The target is a bacterial SET domain-containing protein.

Target sequence: MTSVVEVFHGQAGAGLRAALSLPPGTVVARFEGPVMPWEQVPPEEARHALLLENGLWLVDRGLARLVNHACRPNCRVNGANEIVTSRQIPAGQELTIAYNIVYEGEDPGSWDPRWSFDCACKSDNCRGRVDGYVTPEGRPFRRAGA

Starting binder: QRFNKLVAALRKSGFSDPEAKRLARETLKRVRGRLSDFNFKQLLAALQIRRNDSLAQVKKFVQSFAEKMAAAQ

Modelled complex:
Amino acid sequence: MTSVVEVFHGQAGAGLRAALSLPPGTVVARFEGPVMPWEQVPPEEARHALLLENGLWLVDRGLARLVNHACRPNCRVNGANEIVTSRQIPAGQELTIAYNIVYEGEDPGSWDPRWSFDCACKSDNCRGRVDGYVTPEGRPFRRAGA
Amino acid sequence: QRFNKLVAALRKSGFSDPEAKRLARETLKRVRGRLSDFNFKQLLAALQIRRNDSLAQVKKFVQSFAEKMAAAQ
């Protein structure tokens, strides 16, 4: 994933952006790195480790860890641990995923307030803070008493 | 709720209800909110894979998991 994306450094830290115009379905990043038993995972990298079906852990040192959140993202994560564009992306545009998608079979009421974070992505549905799950379409879940 | 899900996973490994609850409380206290939803789900998945490990091995894994997540800031 070296020629279609580039790392940039902005006021909010590092990110990944399109190096050229990208069609939908373009793999722009992968979770990739050394694979090891849990006991060997360095503590400072544990948050970036991905459990594999064989019980080992992929310590992600690839570009996927640089992909930031947007409330209306232009990429998604597929079943092969790849970040893939969801639409045509103009050159220079930041590549984003949603960190707060709840998928089928998951409990949207399980959001922990400690996971909440401020957001300045400027998407038209951004409320300035991410404090709950949304559907894959970006719609918030309605809570009891809300 | 994380507590109930973690207790259920530990009981599948063979911990008694009181032991599962004690370990789950210790685990969640150690991470002190530094455990993302993604990584909590990975803990549960890892416990499923390790369900046939000995209780000592599972306990050691869970304690190590919590320690590394807490240390990661």

All structures and effects on binding described here are computational predictions, not measurements.

## Candidate 1: Arg32Lys, Phe61Arg

Mutating the binder with Arg32Lys and Phe61Arg is predicted to impair binding severely. Arg32 has no stable contact, whereas Phe61, on helix 4, rests against target Trp38 and Trp57. The mutant cannot be placed reliably, but a charge in this aromatic cluster is the likelier culprit. The starting binder remains the working design.

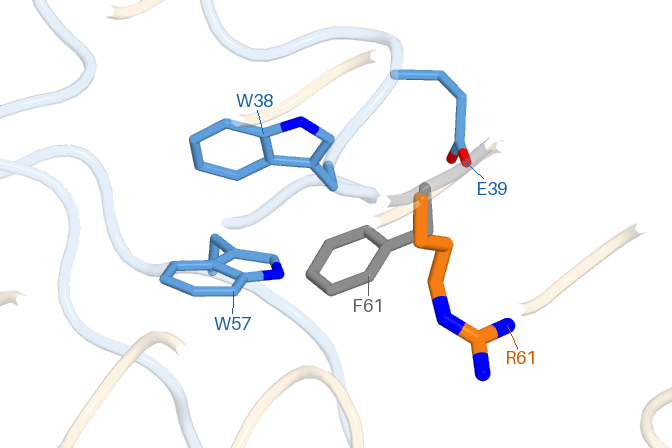
Phe61Arg overlaid on the earlier pose, with the old side chain gray, the new one orange, and target Trp38, Glu39 and Trp57 blue. Here and below, any dashes link polar atoms that lie close in one sampled model; some don't hold up in repeat predictions, and the text doesn't count them.

## Candidate 2: Leu35Asn, Asp37Glu

Leu35Asn with Asp37Glu is expected to enhance affinity. Loop position 35, previously without a steady partner, now grazes target Tyr99. On helix 3, Glu37 keeps aspartate's contact with target Trp115 and, one carbon longer, hydrogen-bonds to target Tyr133, despite the nearby negative charge of target Glu106. Binder Gly33 also gains a backbone hydrogen bond with target Arg114. Both mutations are kept.

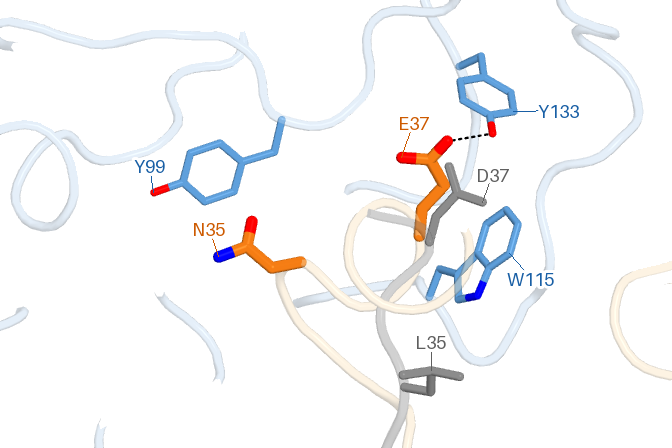
Asp37Glu and Leu35Asn with target Tyr99, Trp115 and Tyr133.

## Candidate 3: Asn39His, Lys68Tyr

Asn39His and Lys68Tyr leave predicted binding essentially unchanged. His39 meets target Arg47 more fully than asparagine does. Tyr68 lies against target Trp38, Pro43 and Ala46, but gives up lysine's hydrogen bonds to the target backbone. Gains and losses may cancel, and the working design stands.

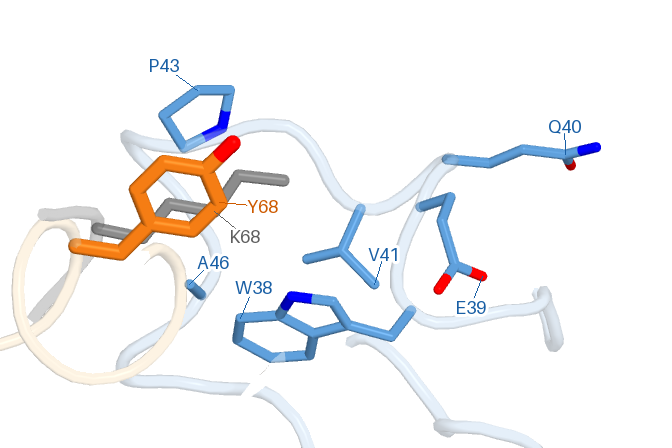
Lys68Tyr with target Trp38, Glu39, Val41, Pro43 and Ala46.

## Candidate 4: Leu28Tyr, Met69Val

Together, Leu28Tyr and Met69Val are predicted to destabilize the complex. Tyr28, on helix 2, adds a hydrogen bond to target Asp112. On helix 4, however, the short, branched valine loses methionine's contact with target Arg47 and only skims target Ala46. That loss may outweigh the new bond, and the pair is dropped.

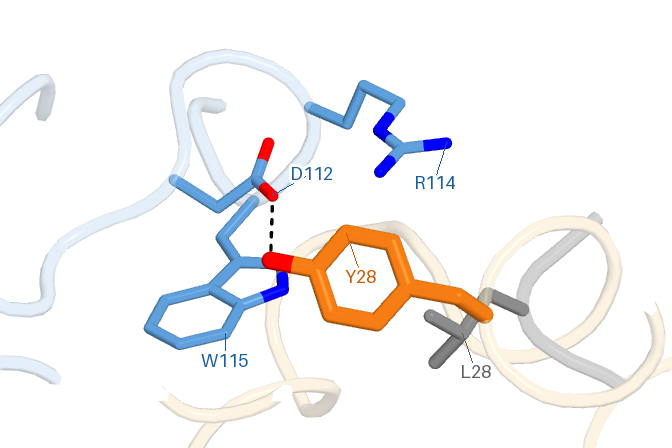
Leu28Tyr with target Asp112, Arg114 and Trp115.

## Candidate 5: Gly33Arg, Arg50His

The candidate carrying Gly33Arg and Arg50His is expected to be a weaker binder. Position 33 loses its backbone hydrogen bond with target Arg114. The shorter, mostly neutral His50 loses arginine's salt bridge to target Glu39. Either could account for the result, and neither mutation is retained.

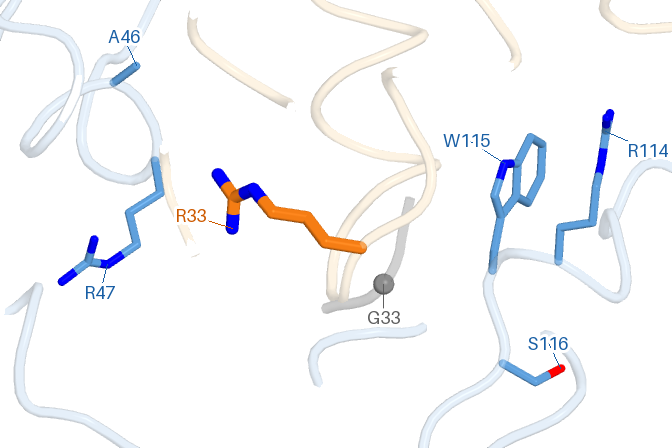
Gly33Arg with target Arg47, Arg114 and Trp115.

## Candidate 6: Asn35Leu, Ile49Ala

Asn35Leu plus Ile49Ala is expected to reduce affinity sharply and is discarded. No dependable pose emerges. In the working design, Asn35 only brushes target Tyr99, while Ile49 on helix 3 covers target Leu51 and Gly55. Trimming it to alanine plausibly removes useful hydrophobic contact.

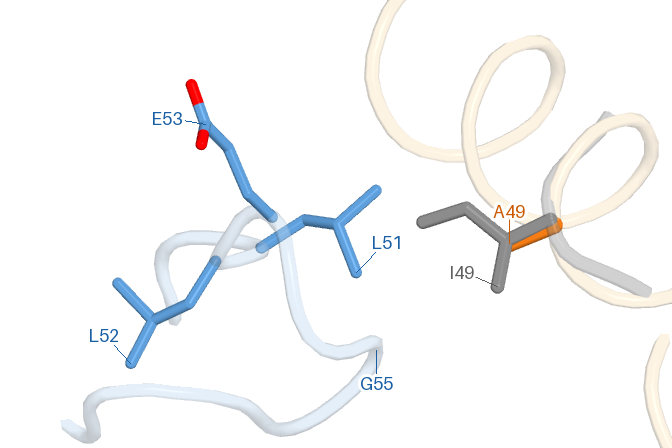
Ile49Ala overlaid on the earlier pose, with target Leu51 and Gly55.

## Candidate 7: Phe38Asn, Ala71Arg

Combining Phe38Asn and Ala71Arg is predicted to impair binding. Phe38 sits against target Leu50, which the small, polar asparagine scarcely reaches. Arg71 makes fuller contact with target Pro43, apparently too little compensation. The working design is unchanged.

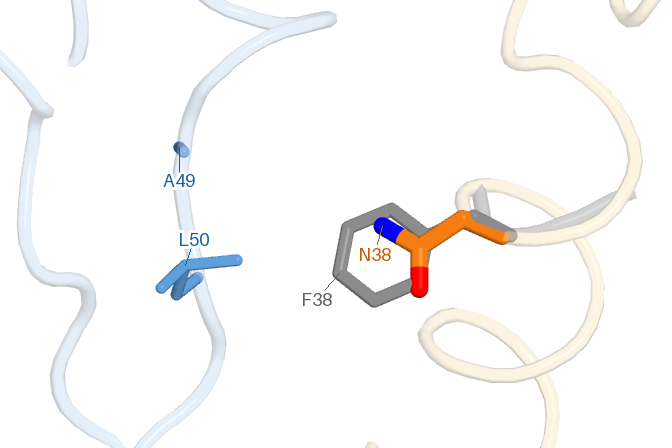
Phe38Asn with target Ala49 and Leu50.

## Candidate 8: Arg34Tyr, Phe61Leu

Arg34Tyr and Phe61Leu are predicted to destabilize the complex greatly and are set aside. Tyr34 keeps contact with target Tyr99 and adds target Phe117, but loses a backbone hydrogen bond to target Arg47. Leu61 reaches target Trp38 but no longer Trp57, suggesting that hydrophobicity alone cannot replace a ring spanning both tryptophans.

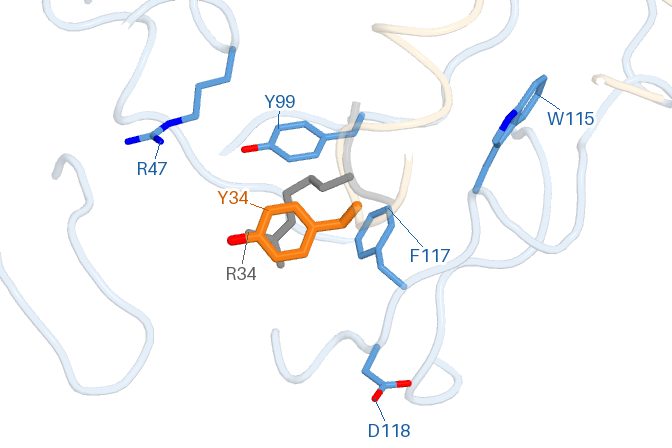
Arg34Tyr with target Arg47, Tyr99 and Phe117.

## Candidate 9: Phe38Ile, Met69Tyr

With Phe38Ile and Met69Tyr, the design is expected to be a much weaker binder, so neither is adopted. Its position on the target is too uncertain to assign contacts. Branched isoleucine may fit target Leu50 poorly, or rigid tyrosine may not settle where flexible methionine meets target Ala46 and Arg47.

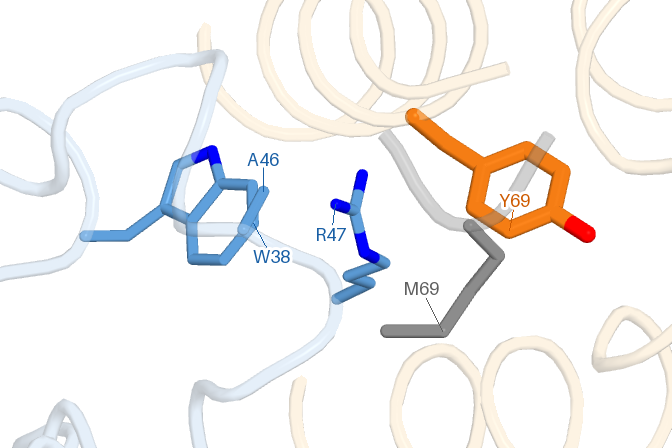
Met69Tyr with target Trp38, Ala46 and Arg47.

## Candidate 10: Gly33Val, Gln73Met

Gly33Val paired with Gln73Met is expected to reduce affinity. The binder's terminal residue grazes target Arg47 either way. Val33 loses the backbone bond to target Arg114, while binder Arg34 and Ser36 lose contact with target Tyr99 and Trp115, respectively. Glycine may allow a loop shape that valine resists. The pair is rejected.

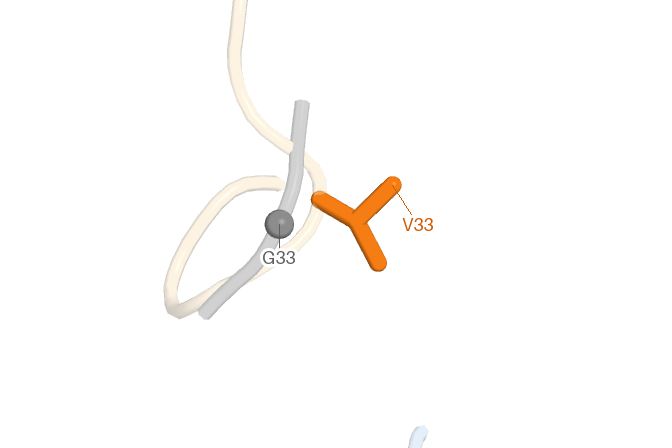
Gly33Val with the old binder overlaid on the new pose and no target residue near enough to show.

## Candidate 11: Arg2Gln, Ala72Gly

Arg2Gln and Ala72Gly are predicted to improve binding substantially. On helix 1, Gln2 keeps arginine's contact with target Trp115, adds target Asp112 and hydrogen-bonds to the backbone of target Ser110. Binder Leu28 also settles against target Arg114. Gly72 touches target Arg47 less than alanine does, so glutamine seems the likelier contributor, though it is not tested alone. Both join the working design.

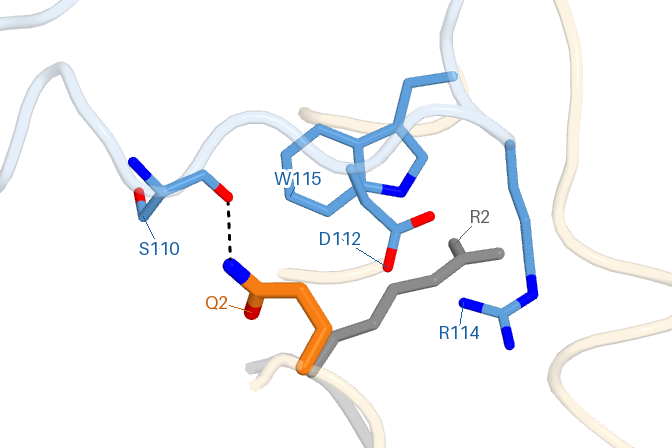
Arg2Gln with target Ser110, Asp112, Arg114 and Trp115.

## Candidate 12: Gln2Lys, Ala46Ser

Gln2Lys with Ala46Ser is expected to reduce affinity greatly and is not kept. Lys2 has similar neighbors to glutamine, but restores a positive charge and bonds to target Ser110 without the backbone interaction. Binder Ser46 loosens alanine's contact with target Leu51, placing a hydroxyl on a nonpolar patch. These modest shifts do not fully explain so large an effect.

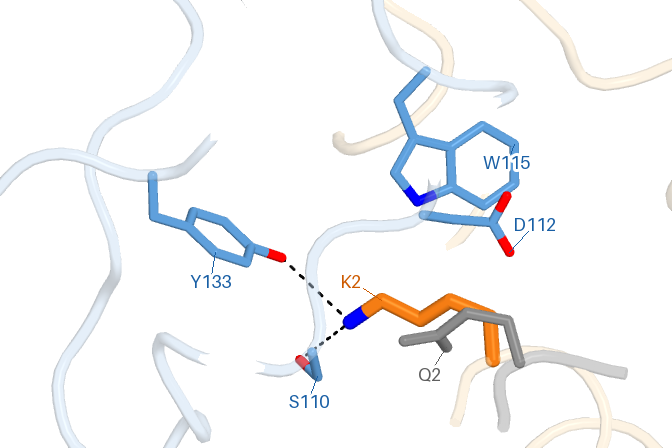
Gln2Lys with target Ser110, Asp112 and Trp115.

## Candidate 13: Gly33Gln, Ala45Phe

Introducing Gly33Gln and Ala45Phe is predicted to impair binding severely, and the working design stays. With no trustworthy pose, explanations are tentative. Replacing glycine may again disturb the loop at target Arg114, and phenylalanine may be too bulky where Ala45 just reaches target Leu51.

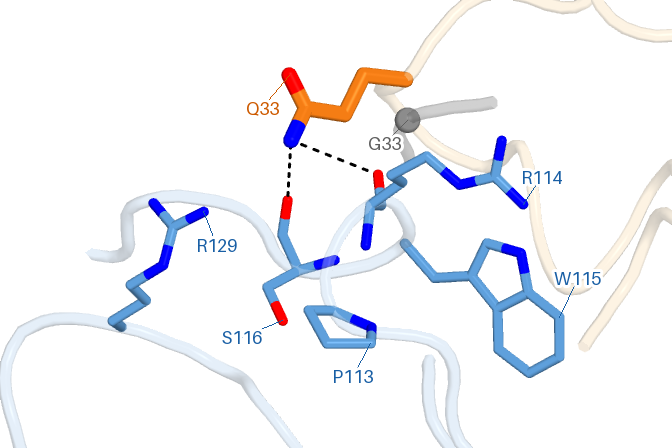
Gly33Gln with target Pro113, Arg114 and Trp115.

## Candidate 14: Arg32Thr, Phe38Tyr

Expected affinity is about the same after Arg32Thr and Phe38Tyr. Threonine preserves arginine's contact with target Arg114, so position 32 seems not to need a long, charged side chain. Tyr38 remains aromatic, though it meets target Leu50 more lightly. Neither is carried forward.

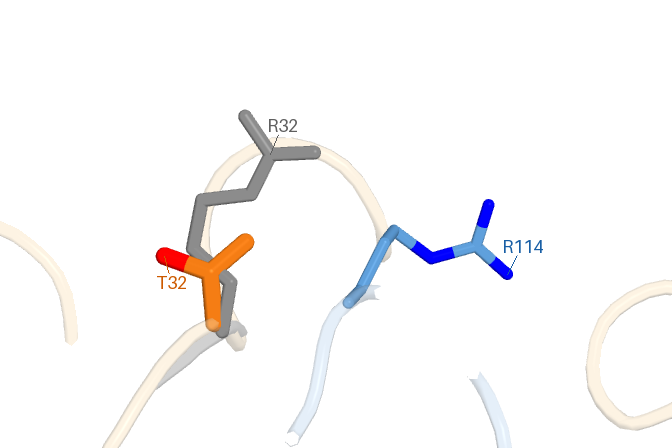
Arg32Thr with target Arg114.

## Candidate 15: Leu28Lys, Met69Ile

Leu28Lys and Met69Ile are predicted to destabilize the complex strongly and are dropped. Lys28 trades leucine's packing against target Arg114 for a salt bridge with target Asp112, which may not repay the cost of shedding water. Ile69 retains methionine's partners, but binder Lys68 loses contact with target Ala46. The contacts only partly explain the decline.

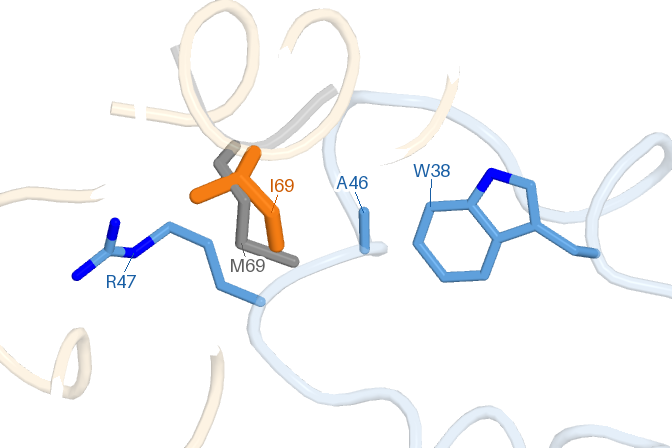
Met69Ile with target Trp38, Ala46 and Arg47.

## Candidate 16: Asn39His, Lys68Tyr

Tried on the current working design, Asn39His and Lys68Tyr are predicted to stabilize the complex, and both are kept. Tyr68 again gives up lysine's hydrogen bonds while lying against target Trp38, Pro43 and Ala46. His39 rests on target Arg47, which asparagine only brushes, and this time also hydrogen-bonds to its backbone. That bond may explain the difference from candidate 3: the same mutations can fare differently in a new background.

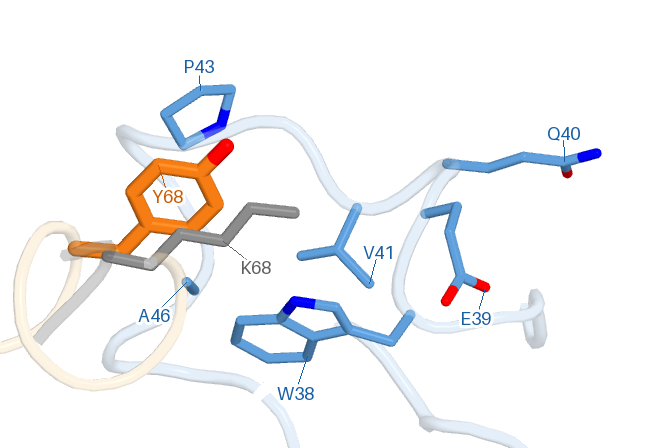
Lys68Tyr with target Trp38, Glu39, Val41, Pro43 and Ala46.

## What the predictions favor

Candidate 16 is the best design overall and is expected to be a much stronger binder than the start. It carries Arg2Gln, Leu35Asn, Asp37Glu, Asn39His, Lys68Tyr and Ala72Gly.

Final sequence: QQFNKLVAALRKSGFSDPEAKRLARETLKRVRGRNSEFHFKQLLAALQIRRNDSLAQVKKFVQSFAEYMAAGQ

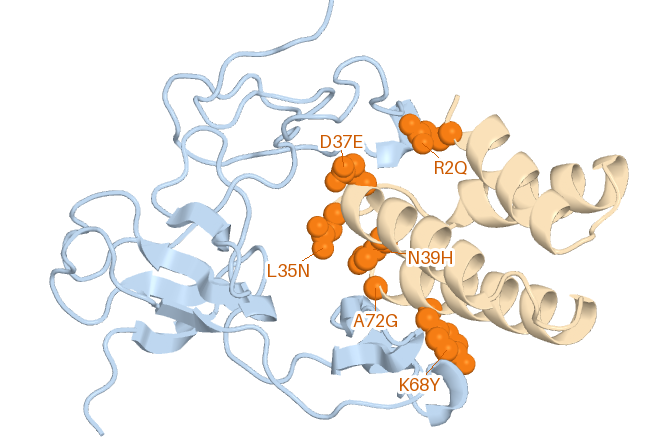
The final complex, with the target pale blue, the binder pale orange and side chains differing from the start as orange spheres.

Because mutations come in pairs, preferences at single positions are inferences. The predictions favor a nonpolar center: phenylalanines at binder positions 61 and 65 against target Trp38 and Trp57, an aromatic ring at 38 by target Leu50, and binder Ala46 and Ile49 over target Leu51. Beside these, binder Tyr68 and flexible Met69 cover target Pro43, Ala46 and Arg47.

Around that center, they favor hydrogen bonds to the target backbone from binder Gln2, Gly33, His39 and Gln42, with Glu37 reaching target Tyr133 and Arg50 pairing with target Glu39. They argue against replacing Gly33, putting branched or aromatic residues at 69, shrinking the central side chains or making them strongly polar, and introducing lysine at 2 or 28.